# Designing a minibinder against EzrA

The target is EzrA from Mycoplasmatota, a regulator of septation ring formation in bacterial cell division.

Target sequence, possibly a single domain: MYDDEVRAREQLKEIQEFLKQCKNKMRTYKLPVITDNYFVQLSEANEAIEEVKKELDKKPIVINVLNTRVDTARDLVLKLYNTTNEMVRMAQCAEIAIVYGNRYRGYDEVDAGLDDARGKFFAGDYKKSLDLAIRTISLVDEDITKKLFNNEGY

Starting binder, 82 residues: DSKELKKLKKLIEEKVEEFLKKNKGKMDDETRREVKRMAIRFTGFVDLPLDDDGDDYYYFRNLAREALRKLLRFMSEVERRR

A model of the two together, with the target as the first chain:
Amino acid sequence: MYDDEVRAREQLKEIQEFLKQCKNKMRTYKLPVITDNYFVQLSEANEAIEEVKKELDKKPIVINVLNTRVDTARDLVLKLYNTTNEMVRMAQCAEIAIVYGNRYRGYDEVDAGLDDARGKFFAGDYKKSLDLAIRTISLVDEDITKKLFNNEGY
Amino acid sequence: DSKELKKLKKLIEEKVEEFLKKNKGKMDDETRREVKRMAIRFTGFVDLPLDDDGDDYYYFRNLAREALRKLLRFMSEVERRR
Repeated sequence: MYDDEVRAREQLKEIQEFLKQCKNKMRTYKLPVITDNYFVQLSEANEAIEEVKKELDKKPIVINVLNTRVDTARDLVLKLYNTTNEMVRMAQCAEIAIVYGNRYRGYDEVDAGLDDARGKFFAGDYKKSLDLAIRTISLVDEDITKKLFNNEGY
Repeated sequence: DSKELKKLKKLIEEKVEEFLKKNKGKMDDETRREVKRMAIRFTGFVDLPLDDDGDDYYYFRNLAREALRKLLRFMSEVERRR
């Protein structure tokens, strides 16, 4: 019982630190748009952390409920971390593709498609921006994925 | 300073919940979702800054202020509807 409470408090500290790392990554990269989904997940993670704190303040503590609250908080912070990494990765890949594709803007179709891709990027749709940039460049450069991303899924 | 923003966040969250309950009959589902969306963005910009001093603190504070301004204007507009 006491050992379970001490362990849960240590887990809570680790989860809060991980959340700080997630938030710092988002702040540092300074994407032009932070999506509504990110903010929903941030709110859910914060709420889950508050539920752990509330359970730790109860007398007596119900260990099964406490462990469930900790697991939920960990899962939601991990989900936010994955969302953060995916958003940053998509944005980075989209930037790389658009910058590379600038060399082909002499073709009207590429020029127009890259402008559309840039539009999606500044609207916060980073995956669509990347997909559009790759598709556009592929009109004139058949090995674009290999050249930029070594044929790995981006 | 961080404590002041945290207090403001809680106040606004409570005000939004009160608003949604009080004006339930004045809103369709899309309007209700939009109010919630605006509120989440405001609290998100409050929550994103780290507690310690950072280069981005004033940037996100300004974004939070703009989000709050938009939220309050929209809620006021809804209350004036008939």

The target's site is mostly helical, with hydrophobic M26, I34, Y38, F39, V40 and L42 among polar S43 and N46 and charged K23, R27 and D36. Every structure and binding outcome described here is computed rather than measured. Each mutant is made from, and compared with, the best design so far: the parent.

## R37V/L48A

What happens when R37V/L48A shortens two side chains on the binder's second helix? Computed binding goes down. In the parent, R37 forms a salt bridge with target D36, while L48 nestles against target M26, Y38, F39 and L42. The mutant cannot be placed reliably, so its contacts are unknown; lost charge or lost bulk could be responsible.

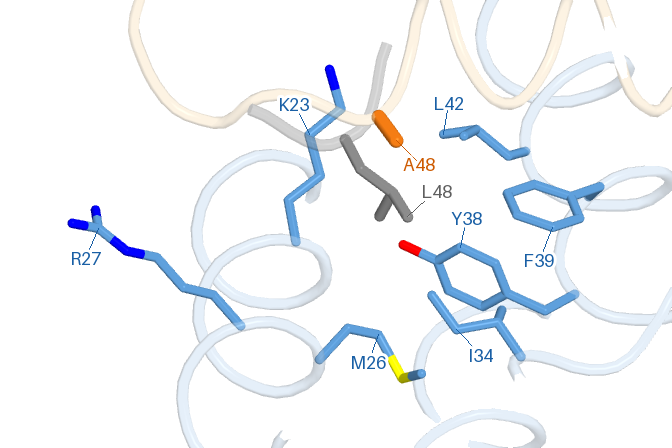
L48A near target Y38, F39 and L42, with the old side chain gray, the new one orange and target residues blue. The close-ups each come from a single predicted structure, whose polar contacts are dashed; only those that persist from model to model count as bonds in the text.

## D47S/L48F/L50D

How does D47S/L48F/L50D fare? It is a poorer predicted binder, with no dependable placement. The parent's D47 hydrogen-bonds to target N46, and its L50 lies against target K23, N24 and R27. Aspartate may replace that packing badly, or a ring may crowd binder position 48.

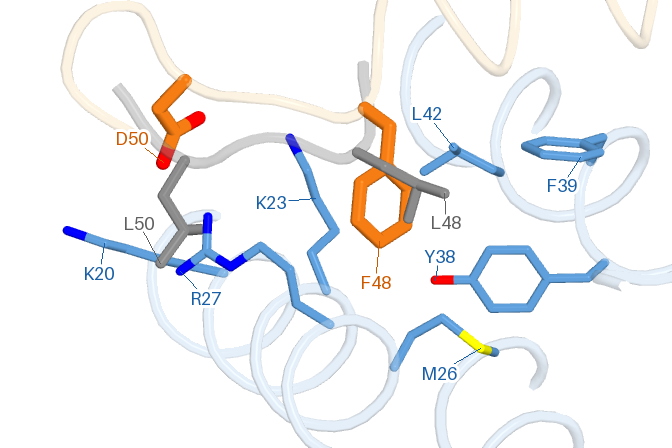
L48F and L50D beside target K23, R27 and Y38.

## R37H/I40S

Does R37H/I40S help or hurt? Predicted affinity falls. The parent's I40 touches target F39 and V40. No trustworthy complex emerges, but serine would cover less of that greasy surface, and mostly neutral histidine would pair less readily with target D36.

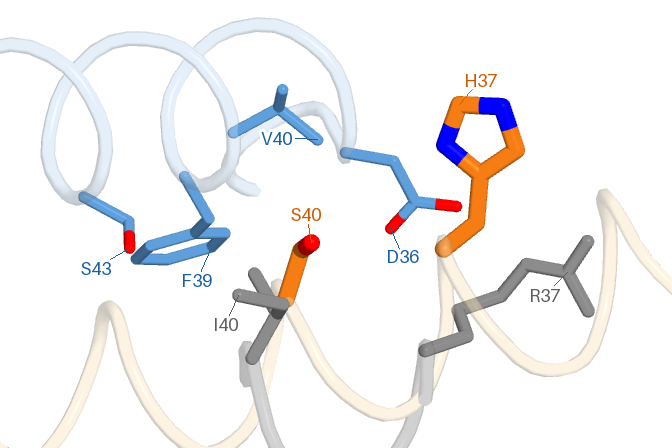
I40S and R37H near target D36, F39 and V40.

## R41H/D47N/D56Q

What if R41H/D47N/D56Q neutralizes three charges? The mutant comes out behind in the prediction, its position uncertain. Binder R41 normally pairs with target D36, hydrogen-bonds to the target's I34 backbone and touches its F39. Histidine may lack the reach, though the other changes could also matter.

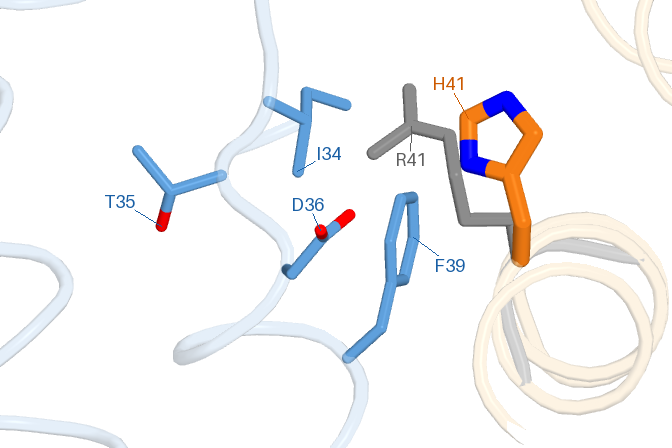
R41H overlaid on the parent's pose, near target I34, D36 and F39.

## I40Y/L48K

Where does I40Y/L48K lead? Computed binding drops, and no clear arrangement is found. Lysine would bring charge to the hydrophobic patch that binder L48 occupies, a plausible cost that cannot be separated from the tyrosine's effect.

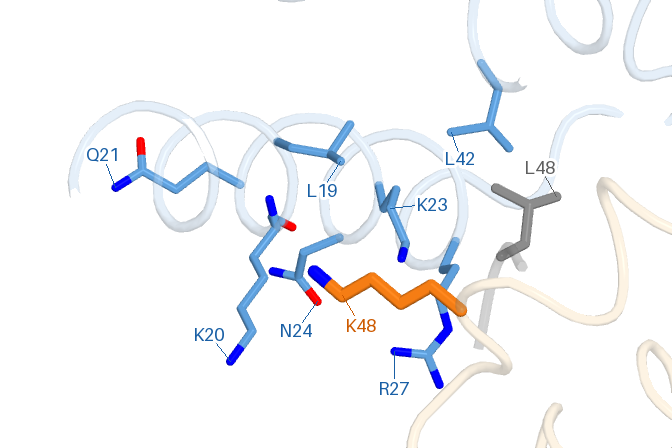
L48K laid onto the parent's pose, beside target K23, R27 and L42.

## R41F/L50Q

What should we expect from R41F/L50Q? It is predicted to diminish binding. Phenylalanine cannot keep the salt bridge to target D36, and glutamine may fit less well than leucine along target K23 and R27. Without a reliable complex, these remain inferences.

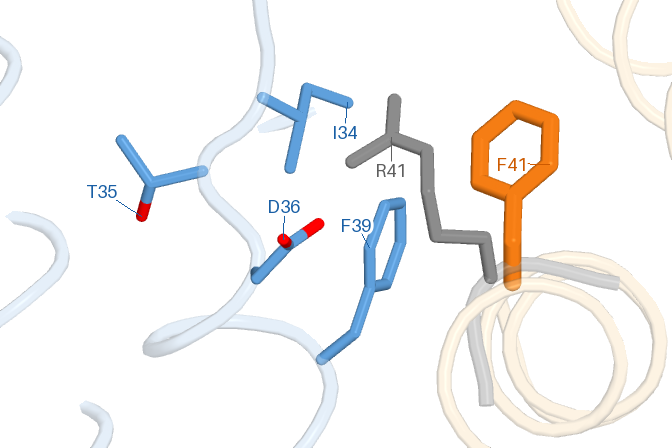
R41F superimposed on the parent's pose, with target D36 and F39.

## R41N/G44F

How about R41N/G44F? Predicted affinity declines, leaving the placement unresolved. Binder G44 only grazes target F39 and L42, but that need not mean a ring fits there. Asparagine also removes a charge facing target D36.

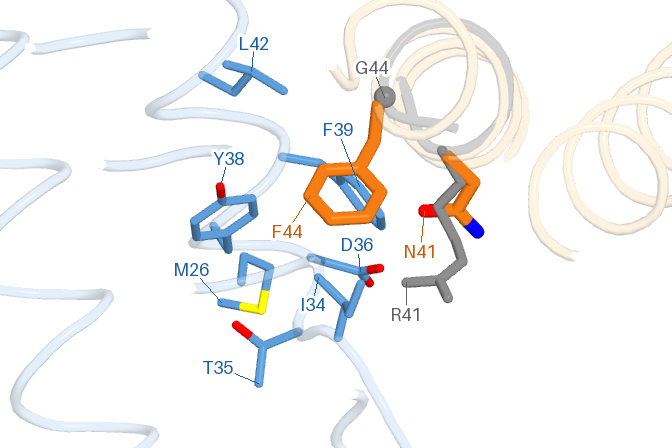
G44F and R41N on the parent's pose, near target D36, F39 and L42.

## G44M/L48Q/L50Y

What does G44M/L48Q/L50Y do? It makes a poorer predicted binder with no settled position. Polar glutamine may suit target Y38 and L42 less than leucine does, while methionine and tyrosine both demand more room.

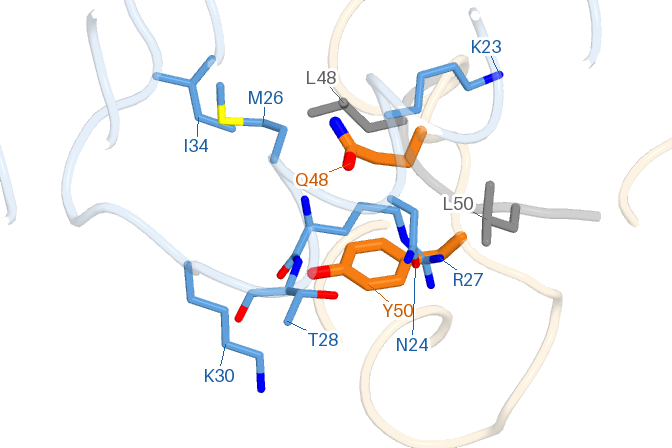
L48Q and L50Y overlaid on the parent's pose, by target K23, M26 and R27.

## I40F/L48V/L50Y

Which way does I40F/L48V/L50Y move things? Computed binding goes down, and the new contacts are uncertain. All three side chains remain largely hydrophobic, suggesting that shape matters too; valine, for instance, may fall short of target Y38 and L42.

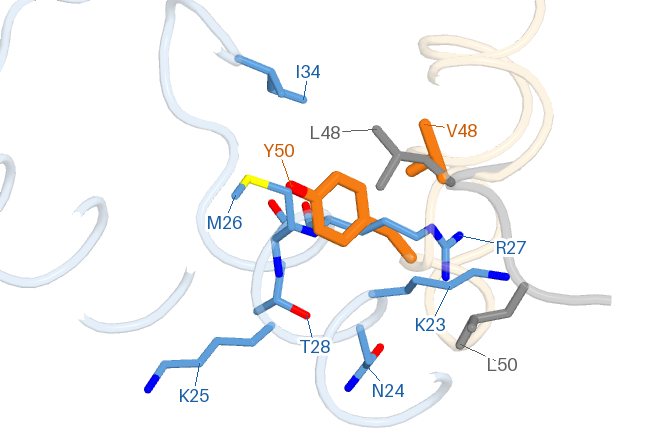
L48V and L50Y laid onto the parent's pose, near target K23, M26 and R27.

## R37K/F45N/D56I

And R37K/F45N/D56I? It trails the parent in the prediction and has no convincing placement. Lysine preserves the charge that faces target D36, but asparagine gives up the binder's aromatic contact with target F39. Isoleucine also removes an acid near target R27 and K30. Any of these changes could contribute.

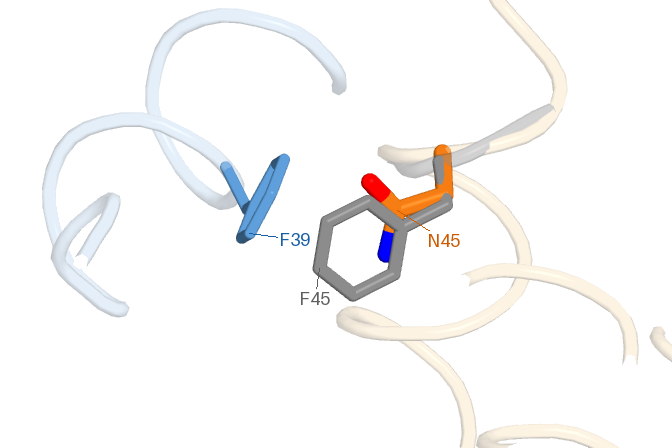
F45N on the parent's pose, next to target F39.

## I40H/D47L

What follows from I40H/D47L? Predicted affinity rises sharply, and this mutant becomes the parent. Binder L47 keeps the backbone hydrogen bond to target K23, trading aspartate's hydrogen bond with target N46 for packing against target L42 and N46. Binder H40 touches target V40 but leaves F39.

Elsewhere, binder D52 gains a salt bridge to target R27, while binder R41 and L48 lose their contacts with target I34 and F39, respectively. Leucine is probably easier to bury beside target L42 than an acid, although neither change is tested alone.

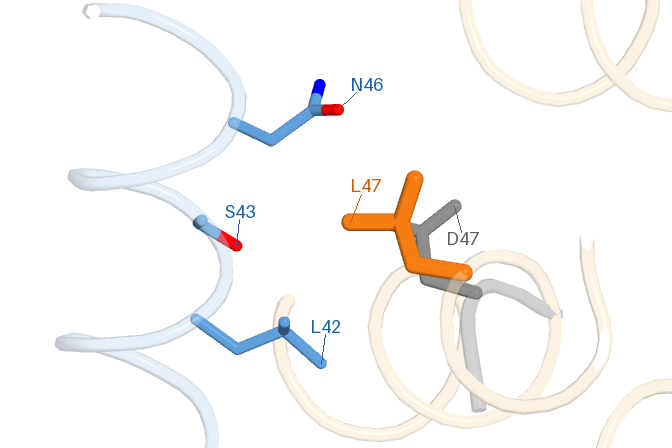
D47L with target L42, S43 and N46.

## K9R/A39Y

How does K9R/A39Y, spanning the first two helices, compare? It comes out behind in the prediction. Binder position 9 brushes target N46 either way, and binder position 39 makes no lasting contact. Binder H40 gains a hydrogen bond to target S43, but binder D52 loses its bridge to target R27. The changed residues' own contacts do not explain the result.

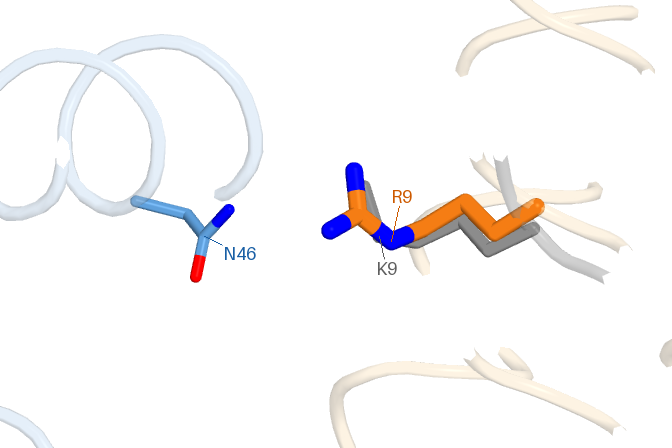
K9R near target N46.

## D56Q/F60L

What about D56Q/F60L, on the third helix? Computed binding falls steeply. In the parent, D56 forms a salt bridge with target R27, and F60 rests against that arginine. Now the binder shifts: its Q56 meets target K30 and the L31 backbone, and its L60 meets target F39. Despite new contacts with target V40 and S43, the bridges from binder R37 to target D36 and binder D52 to target R27 disappear. The hold on target R27 may therefore orient the whole binder.

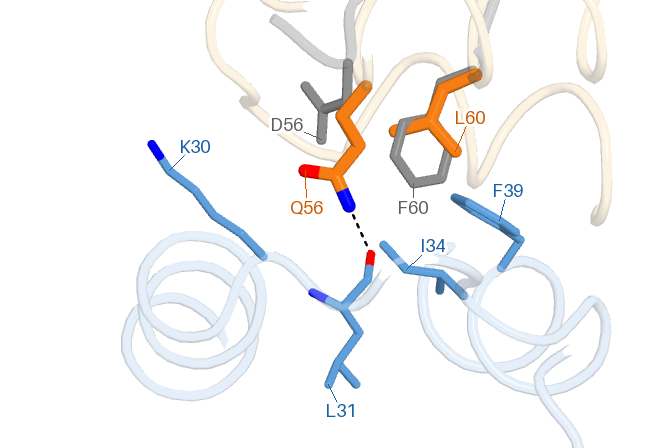
D56Q and F60L near target K30, L31 and F39, with the old binder laid onto the new pose.

## S2V/E13K/F45M

What comes of S2V/E13K/F45M? It is a better predicted binder and takes over as parent. On the binder's first helix, V2 makes no steady contact and K13 approaches the like-charged target K54. Binder M45 retains the contact with target F39. Binder H40 now hydrogen-bonds to target S43 and leans against target S43 and E44, while some packing with target M26, D36 and F39 is lost. Flexible methionine may let the helix resettle, but its contribution is not isolated.

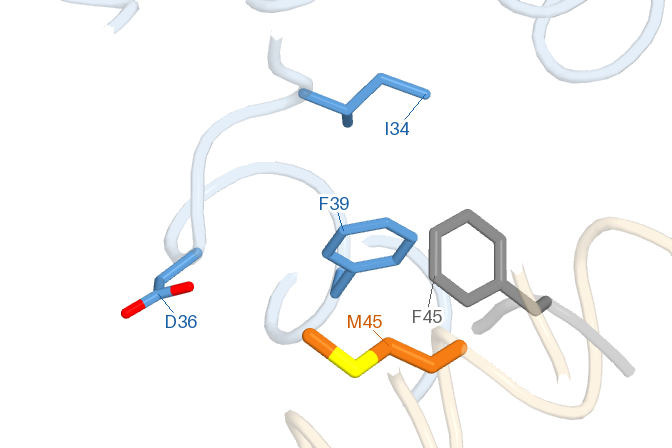
F45M beside target I34, D36 and F39.

## K9R/D56E

Both changes in K9R/D56E preserve charge, so what happens? Predicted affinity plunges. Binder R9 merely skims target N46. The longer acid at binder position 56 switches from target R27 to K30, and binder D52 loses its backbone hydrogen bond with target R27. The acid's reach seems to matter as well as its charge.

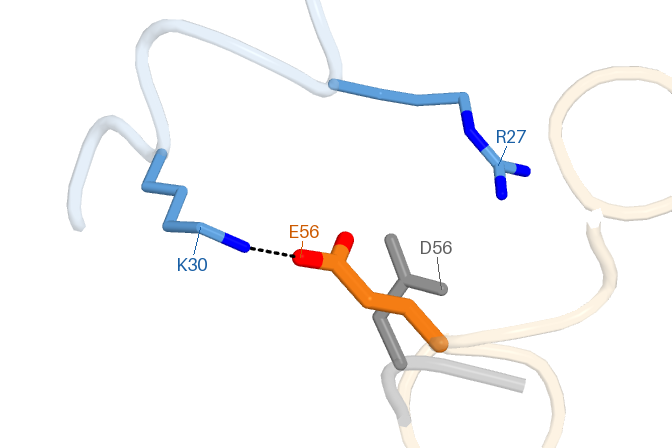
D56E with target R27 and K30.

## L48T/D52N/D56E

How does L48T/D52N/D56E turn out? Computed binding goes down. Binder L48 sits against target K23, R27, Y38 and L42, whereas threonine only grazes the hydrophobic patch. In the binder's loop, N52 abandons target R27, and binder E56 again turns to target K30. Looser packing and lost salt bridges could both contribute.

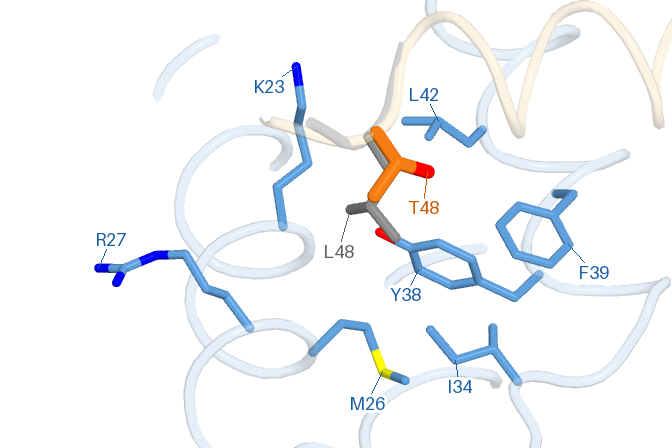
L48T near target Y38, F39 and L42.

## What this target wants

The best design carries S2V/E13K/I40H/F45M/D47L. It comes out far ahead of the start in the prediction, with a confidently modelled interface.

Final sequence: DVKELKKLKKLIKEKVEEFLKKNKGKMDDETRREVKRMAHRFTGMVLLPLDDDGDDYYYFRNLAREALRKLLRFMSEVERRR

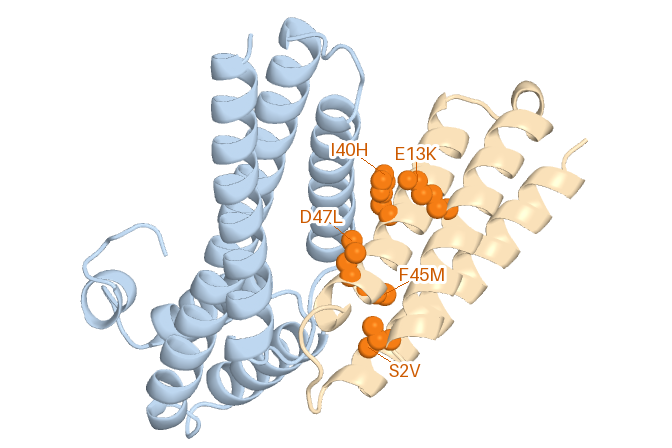
The final complex, with the target pale blue, the binder pale orange and side chains that differ from the start as orange spheres.

The predictions favor a hydrophobic center: binder L47 and L48 against target L42 and its neighbors, with binder M45 and F60 against target F39. Beside it, they favor histidine at binder position 40, hydrogen-bonding to target S43. Complementary charges surround these contacts, with binder R37 and R41 pairing with target D36, binder D51 with target K23, and binder D52 and D56 with target R27.

They disfavor mutants that replace binder L48, R37 or R41, or that lengthen or neutralize the aspartates facing target R27. Because every mutant combines changes, these preferences for individual positions remain inferences.